Side-chain swaps in a nanobody against a Loktanella DUF3572 protein

The target is a DUF3572 domain-containing protein from unclassified Loktanella, possibly a single domain of it: MTPEYAEIIALQALAHVVADQDLSAAFMGPNGLSAGDMRAGATDPAFLAALLEFLCQRDDWVMAFCDAHGHAYEVPMQARYSLPGNEEVSWT

The starting nanobody, numbered sequentially rather than by an antibody scheme: EVQLQASGGGLVQAGGSLRLSCAASRSKINILSMGWYRQAPGKQRELVASIYGEDGIKYPDSVKGRFAISRDNAENTVYLQMNSLKPEDTAVYYCNTIDRDLRDFWGQGTQVTVSS

Computed backbone of the complex, before any changes:
Amino acid sequence: MTPEYAEIIALQALAHVVADQDLSAAFMGPNGLSAGDMRAGATDPAFLAALLEFLCQRDDWVMAFCDAHGHAYEVPMQARYSLPGNEEVSWT
Amino acid sequence: EVQLQASGGGLVQAGGSLRLSCAASRSKINILSMGWYRQAPGKQRELVASIYGEDGIKYPDSVKGRFAISRDNAENTVYLQMNSLKPEDTAVYYCNTIDRDLRDFWGQGTQVTVSS
């Protein structure tokens, strides 16, 4: 898929996680994230990739997201690896 | 709270055209993305067009070349021009918006029926 489509999928996934108290706690708590961090991450491909990788940890999370948004179940992982910057061009 | 009003649906013959519109009820909204989805009876909801930011327009192959999404920033309105309509395009069409606070809003939907 194109990087642009992958960003749309990732944004939908981010909004899905934010709307679910259990998912948001599971993602934000261990990573020390604030609501402001989630909003800033909405346009950050590295953040979106981490969010998609989190979502893909469990099949039931992936299925719920995909069913709600009309995506095939492989779409979130395909988006994860189609996002800009996935090729590790820079190191920090 | 943002309320979405989707309109422009109706009955049309195959090969015809329709233009859907989706307007946000609030005049000052911080929209990050807008999109159109459709759901036929017994099927999953599917994306048919989206705008992300200023330049991120996306279509699935099933509608590419036939549908065109556009927006009017002055009126906070998104349009879906649907050309060369086919019976398989028959569905309820929903608009969606995600604001910059990551709140996800859906419209009530507008019925599009394409007769053979």

Every structure and binding outcome here comes from computation, not from measurement.

Does the K58W, D104E variant bind the target more tightly than the starting design?

Prediction: Yes, more tightly. In the binder's CDR2, Lys58 has no stable contact, whereas Trp58 lies against the target's Tyr5 and hydrogen-bonds to Thr2. In CDR3, Asp104 only grazes the target's His69, while the longer Glu104 reaches it with a hydrogen bond. Either swap could explain the gain, and both enter the working design.

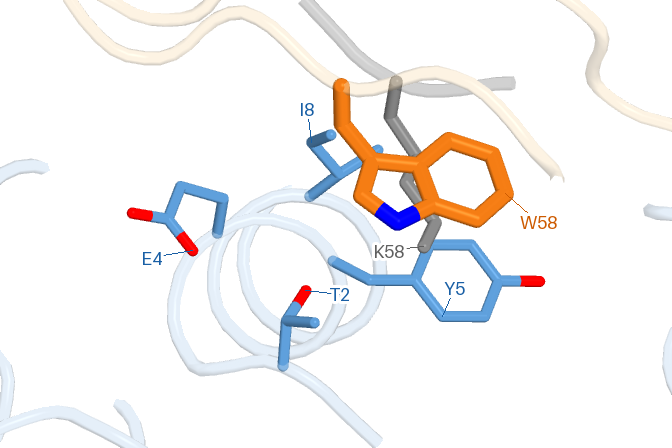
K58W beside target Thr2, Glu4, Tyr5 and Ile8, with the old side chain gray, the new one orange and target residues blue. Throughout, dashed lines are the polar contacts of just the one model drawn; the discussion ignores those that don't recur across predictions.

Is it true that the L32R, Y52F, L102Y variant binds more poorly than the working design?

Prediction: Yes, far more poorly. Leu32 in CDR1 rests on the target's Leu11, a nonpolar contact that charged Arg32 gives up. In CDR2, Phe52 lacks the hydroxyl with which Tyr52 bonds to the target's Ala42 backbone. In CDR3, Tyr102 bonds to the target's Arg39 backbone but loses the hold Leu102 has on Val18 and Met38. Lost hydrophobic packing is a plausible cause, and the swaps are dropped.

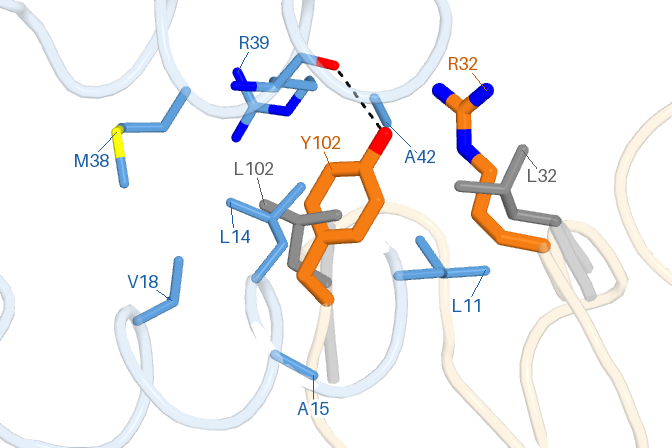
L102Y and L32R with target Leu11, Leu14, Val18, Met38 and Arg39.

Suppose someone swaps in Y52F, R100K and D101E. Is that an upgrade for binding?

Prediction: No, more of a wash. Phe52 keeps the packing on the target's Glu7 and Leu11 without the bond to Ala42. In CDR3, Lys100 skims the target's Arg39 just as Arg100 does, while Glu101 forms a salt bridge to it that Asp101 does not. The changes may be minor or may cancel, and none is kept.

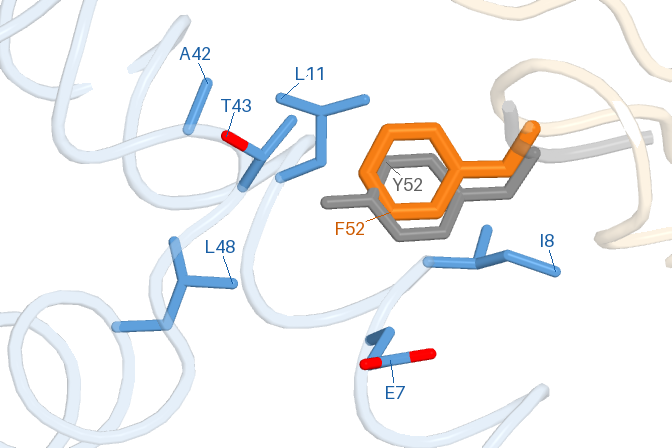
Y52F with target Glu7, Ile8, Leu11 and Ala42.

Is the L32N, I98L variant predicted to be the better binder?

Prediction: No, far worse, with no reliable placement on the target. In the working design, Leu32 and CDR3's Ile98 both cover the target's Leu11, and Ile98 also meets Gln12 and Ala15. Asparagine is polar and leucine branches differently from isoleucine, so either might spoil this snug patch. Both are discarded.

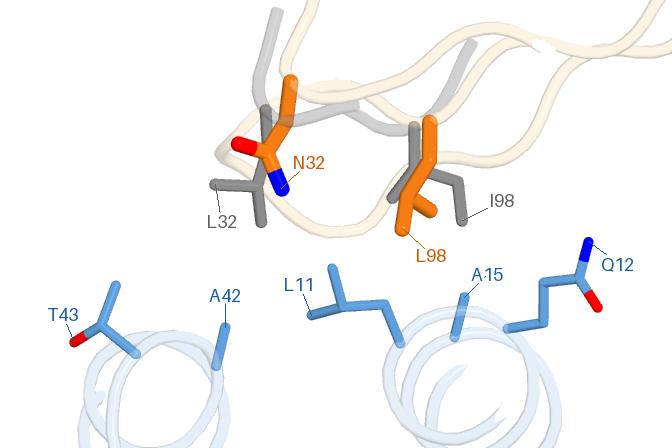
I98L and L32N with target Leu11, Gln12 and Ala15.

Does the S50T, Y52M, I98F variant bind more tightly than the working design?

Prediction: No, far less tightly, and its position on the target is uncertain. The swaps alter CDR2's Ser50, which touches the target's Ile8, along with the ring of Tyr52 and the compact Ile98. A phenyl ring may be too bulky against the target's helix at Gln12 and Ala15, but no swap can be singled out. The working design stands.

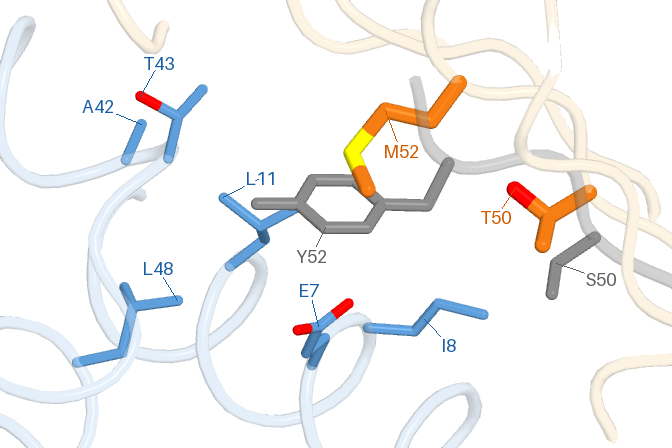
Y52M and S50T with target Glu7, Ile8, Leu11 and Ala42.

A colleague expects the S33L variant to bind more poorly than the working design. Is that so?

Prediction: No, it binds more strongly. In CDR1, Ser33 hardly reaches the target's Leu11, whereas Leu33 settles on Ile8. The interface shifts too: Trp58 gains the target's Ile8, Tyr52 trades Leu11 and the Ala42 bond for Glu4, and Ile98 leaves Leu11. Covering the hydrophobic Ile8 seems to outweigh those losses, and S33L is carried forward.

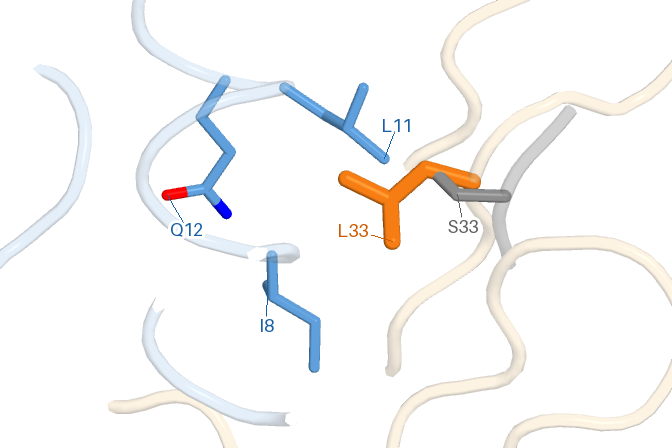
S33L with target Ile8, Leu11 and Gln12.

Would swapping in Y52L be an upgrade for binding?

Prediction: No, about even. Tyr52 spans the target's Glu4, Glu7 and Ile8, while Leu52 turns to Leu11. Meanwhile Ser50 meets the target's Ile8, and framework Tyr37 meets His69. One set of packing contacts apparently substitutes for another, so an aromatic ring seems optional here. Tyr52 stays.

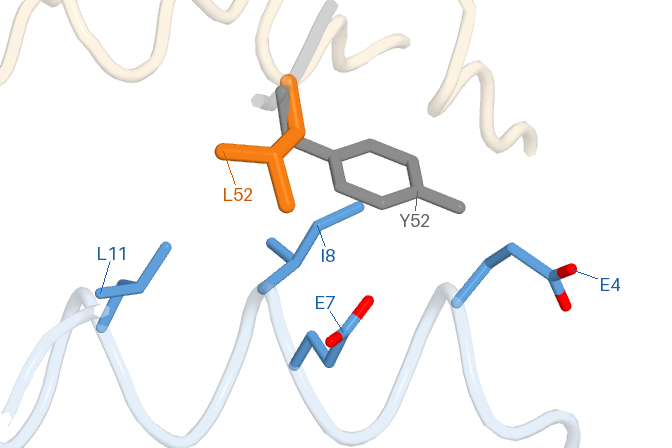
Y52L with target Glu4, Glu7, Ile8 and Leu11.

Is the D101R, L102I variant predicted to be the better binder?

Prediction: No, worse. Asp101 lies against the target's Arg39, but Arg101 scarcely touches it, as might be expected of like charges. Ile102 gains the target's Ala15 and loses Met38, and farther away Tyr52 and Trp58 come off Ile8. Charge, shape or both could be responsible, and neither swap is kept.

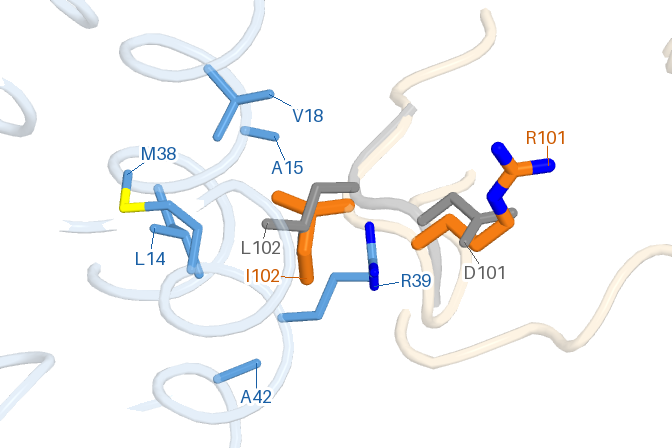
L102I and D101R with target Leu14, Ala15, Val18, Met38 and Arg39.

Does the S50W variant bind more tightly than the working design?

Prediction: No, about as tightly. Trp50 presses on the target's Ile8, which Ser50 now only brushes, and framework Leu47 picks up the target's Tyr5 and His71. The contacts do not explain why this added packing brings no gain. The swap is left out.

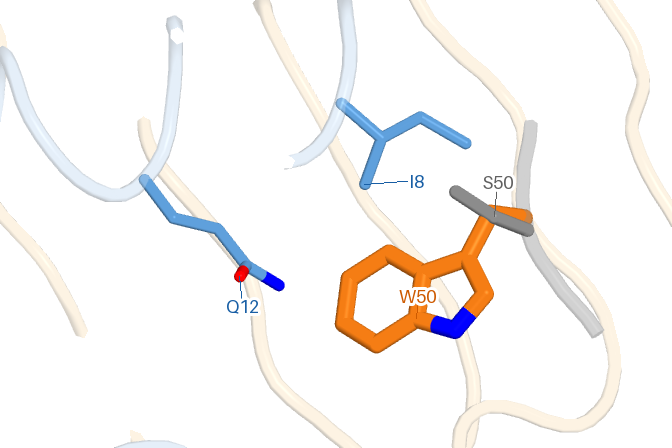
S50W with target Ile8 and Gln12.

Is it true that the S50F, R100W variant binds more poorly than the working design?

Prediction: No, it binds more strongly. Phe50 covers the target's Ile8, and Trp100 rests on Thr43, replacing a positive charge near the target's Arg39. In the framework, Tyr37 now leans on the target's His69 and bonds to its backbone, while Leu47 reaches His71. Since tryptophan at binder position 50 makes no difference, the gain may come from Trp100 or from a better fit of the smaller Phe50. Both join the working design.

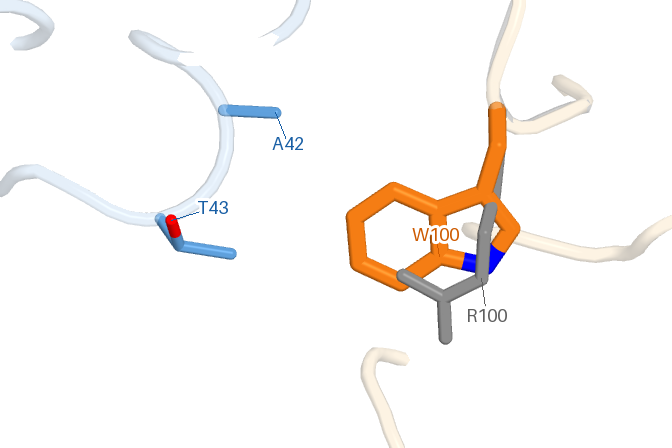
R100W with target Ala42 and Thr43.

Suppose someone swaps in L33P. Is that an upgrade for binding?

Prediction: No, a large downgrade, with no dependable bound arrangement. Proline removes the leucine side chain that covers the target's Ile8. It also restricts the backbone and lacks an amide hydrogen, so it may distort CDR1. Leu33 remains.

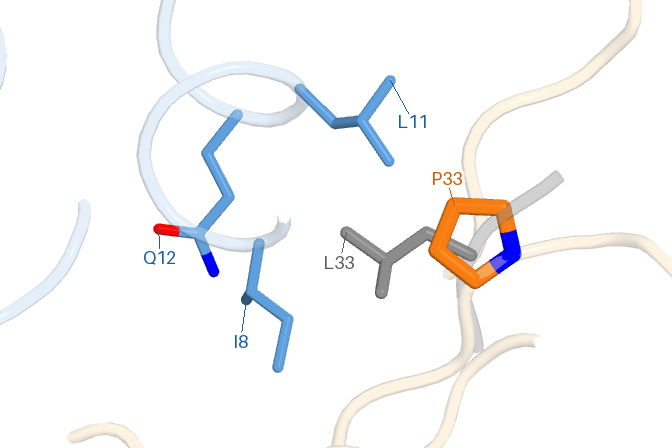
L33P with target Ile8, Leu11 and Gln12.

Is the G56N variant predicted to be the better binder?

Prediction: No, comparable. Neither glycine nor asparagine at this CDR2 position makes lasting contact with the target. Tyr52 gains a hydrogen bond to the target's Glu7 and packing on Leu11, without apparent benefit. The working design is unchanged.

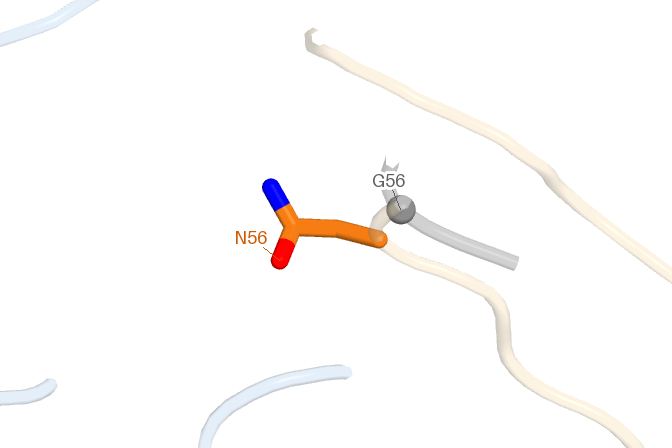
G56N, with no target residue near enough to draw.

Does the Y52F variant bind more tightly than the working design?

Prediction: No, just as tightly. Phe52 lies on the target's Glu4, Glu7 and Ile8, as Tyr52 does, which suggests that the hydroxyl adds little in this design. Small adjustments elsewhere, such as Leu33 reaching the target's Leu11, bring no net gain. Tyr52 is retained.

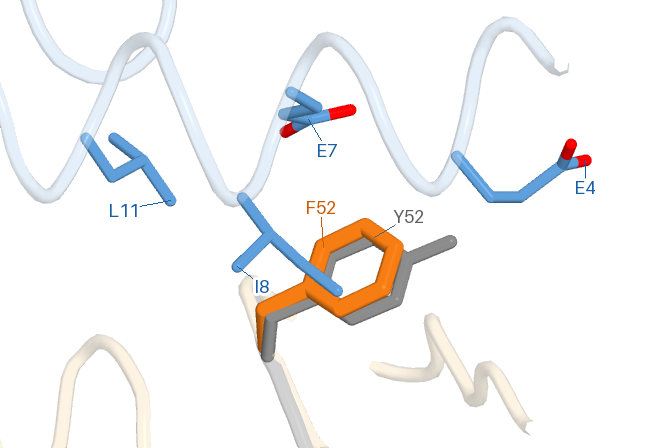
Y52F with target Glu4, Glu7, Ile8 and Leu11.

A colleague expects the K28L, N30S, G56N variant to bind more poorly than the working design. Is that so?

Prediction: No, it binds more strongly. None of these positions holds the target, before or after. Tyr52 gains the bond to the target's Glu7 and packing on Leu11, and Trp58 reaches Glu4. G56N alone produces the same Tyr52 contacts without a gain, so the CDR1 swaps at 28 and 30 probably contribute, perhaps through loop shape, though direct contacts cannot show how. All three are carried forward.

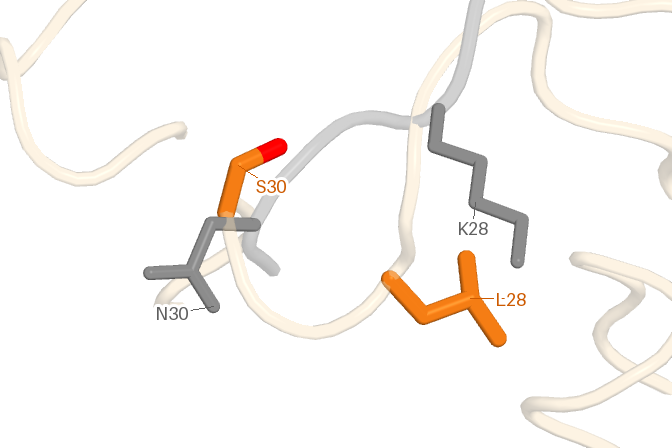
K28L and N30S, with the old binder laid onto the new pose and no target residue near enough to draw.

Would swapping in F50W, Y52S and W100Y be an upgrade for binding?

Prediction: No, a large downgrade. Little Ser52 gives up all of Tyr52's contacts along the target's Glu4, Glu7, Ile8 and Leu11. Tyr100 leaves the target's Thr43, and Tyr37 loses its bond to the His69 backbone. Trp50 adds contact with the target's Gln12 and Asp101 forms a salt bridge with Arg39, but these apparently cannot make up for the lost packing. The variant is set aside.

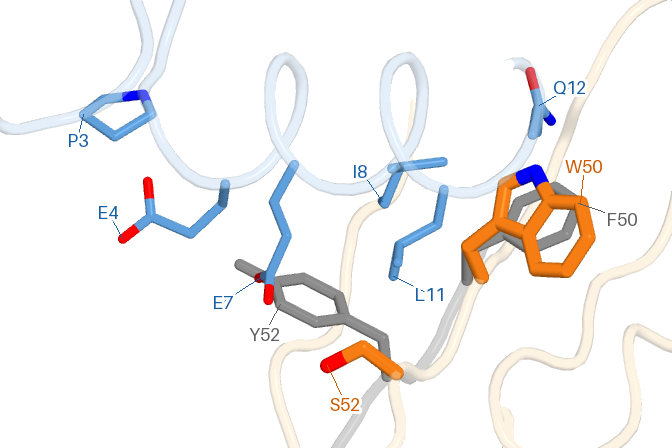
Y52S and F50W with target Glu4, Glu7, Ile8, Leu11 and Gln12.

Is the L32P, D101Y, E104D variant predicted to be the better binder?

Prediction: No, far worse, and no trustworthy complex emerges. Proline replaces the leucine on the target's Leu11, tyrosine adds bulk near Arg39, and aspartate shortens the side chain that bonds to His69. Any of these might unsettle the interface, and none is adopted.

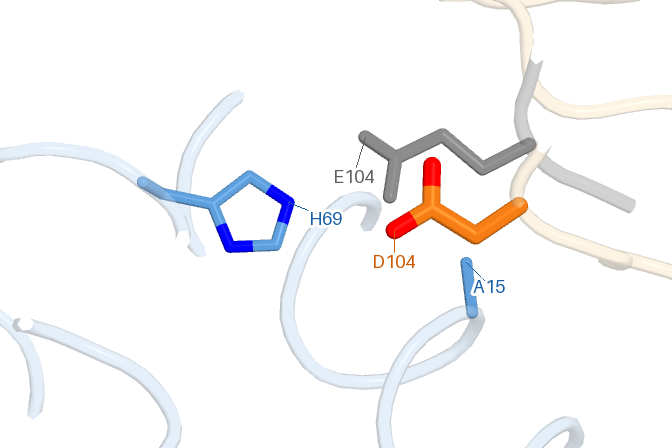
E104D with target Ala15 and His69.

Does the W58F, L102Y variant bind more tightly than the working design?

Prediction: No, far less tightly. Phe58 keeps the target's Tyr5 but loses Glu4 and Ile8, and Leu47 comes off His71. Tyr102 keeps all of leucine's partners, adds the target's Ala15 and Ala42, and bonds to the backbone of Met38, Arg39 and Ala42. Even so, both variants carrying L102Y fare much worse, hinting that tyrosine strains this pocket, although the smaller ring at 58 may share the blame. Trp58 and Leu102 stay.

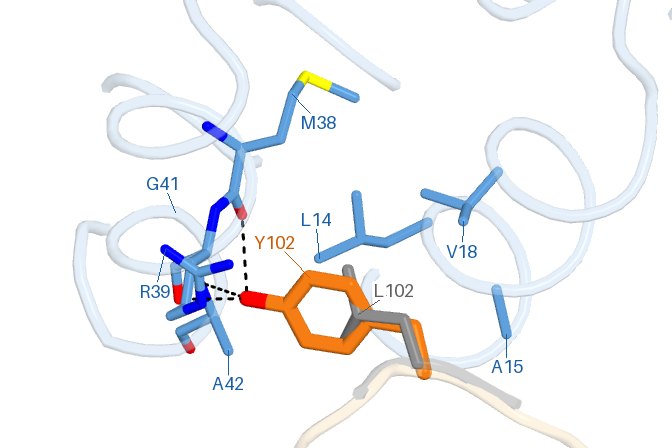
L102Y with target Leu14, Ala15, Val18, Met38, Arg39 and Ala42.

Is it true that the Y52F, I98S variant binds more poorly than the working design?

Prediction: Yes, far more poorly, and its docking is uncertain. Y52F alone is neutral in an earlier design, so suspicion falls on Ser98, which is small and polar where Ile98 packs against the target's Gln12 and Ala15. However, Phe52 now also forfeits a hydrogen bond to the target's Glu7. Neither swap is kept.

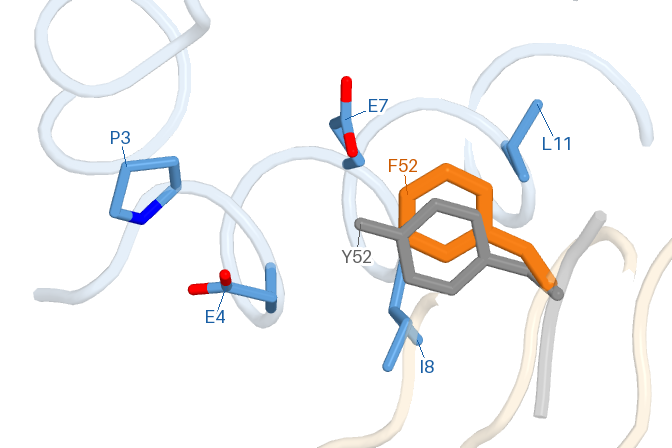
Y52F with target Glu4, Glu7, Ile8 and Leu11, the variant laid onto the earlier design's pose.

Suppose someone swaps in L32I and Y52D. Is that an upgrade for binding?

Prediction: No, a large downgrade. Ile32 only skims the target's Leu11 and Ala42, and Asp52 makes no stable contact. A short, negative side chain is probably ill suited to the target's acidic Glu4 and Glu7 and hydrophobic Ile8 and Leu11. Tyr37 and Leu47 also lose the target's His69 and His71. The working design stands.

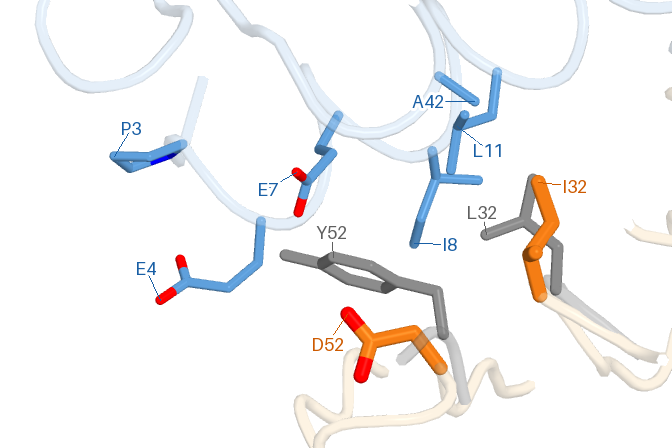
Y52D and L32I with target Glu4, Glu7, Ile8, Leu11 and Ala42.

The best design overall carries K28L, N30S, S33L, S50F, G56N, K58W, R100W and D104E. It is predicted to bind far better than the start, with a confidently modelled interface.

Its sequence is: EVQLQASGGGLVQAGGSLRLSCAASRSLISILLMGWYRQAPGKQRELVAFIYGEDNIWYPDSVKGRFAISRDNAENTVYLQMNSLKPEDTAVYYCNTIDWDLREFWGQGTQVTVSS

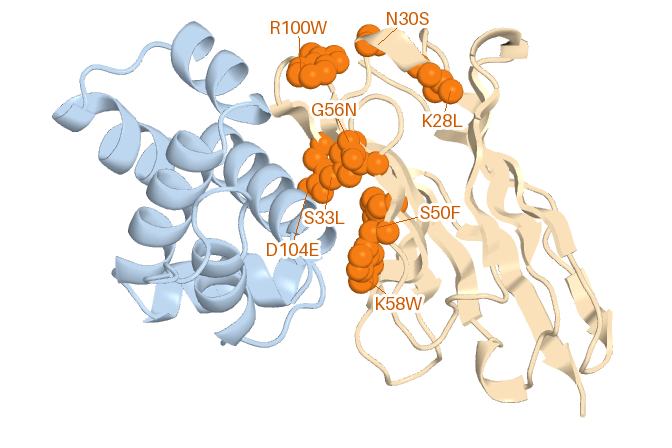
The whole final complex, with the target pale blue, the binder pale orange and side chains that differ from the start as orange spheres.

The predictions favor a binder that covers the target's helix from Glu4 to Ala15 with nonpolar side chains. Leu33, Phe50 and Trp58 gather around the target's Ile8, with Trp58 also on Tyr5, while Leu32 covers Leu11 and Ile98 meets Gln12 and Ala15. Binder position 52 seems to need a sizeable packing side chain, with tyrosine, phenylalanine and leucine performing alike where compared.

Beyond that face, the predictions favor Leu102 in the pocket formed by the target's Leu14, Val18, Met38 and Arg39, and Trp100 on Thr43. Polar contacts complete the interface: Glu104 bonds to the target's His69, and Tyr37 to Gln12 and the His69 backbone.

They disfavor proline at binder position 33. Less certainly, because these swaps come only in combinations, they disfavor replacing Leu32, Ile98 or Leu102, even with close relatives, and putting serine or aspartate at 52 or arginine at 101. Added hydrogen bonds and salt bridges do not reliably improve predicted binding, so close hydrophobic fit appears to come first.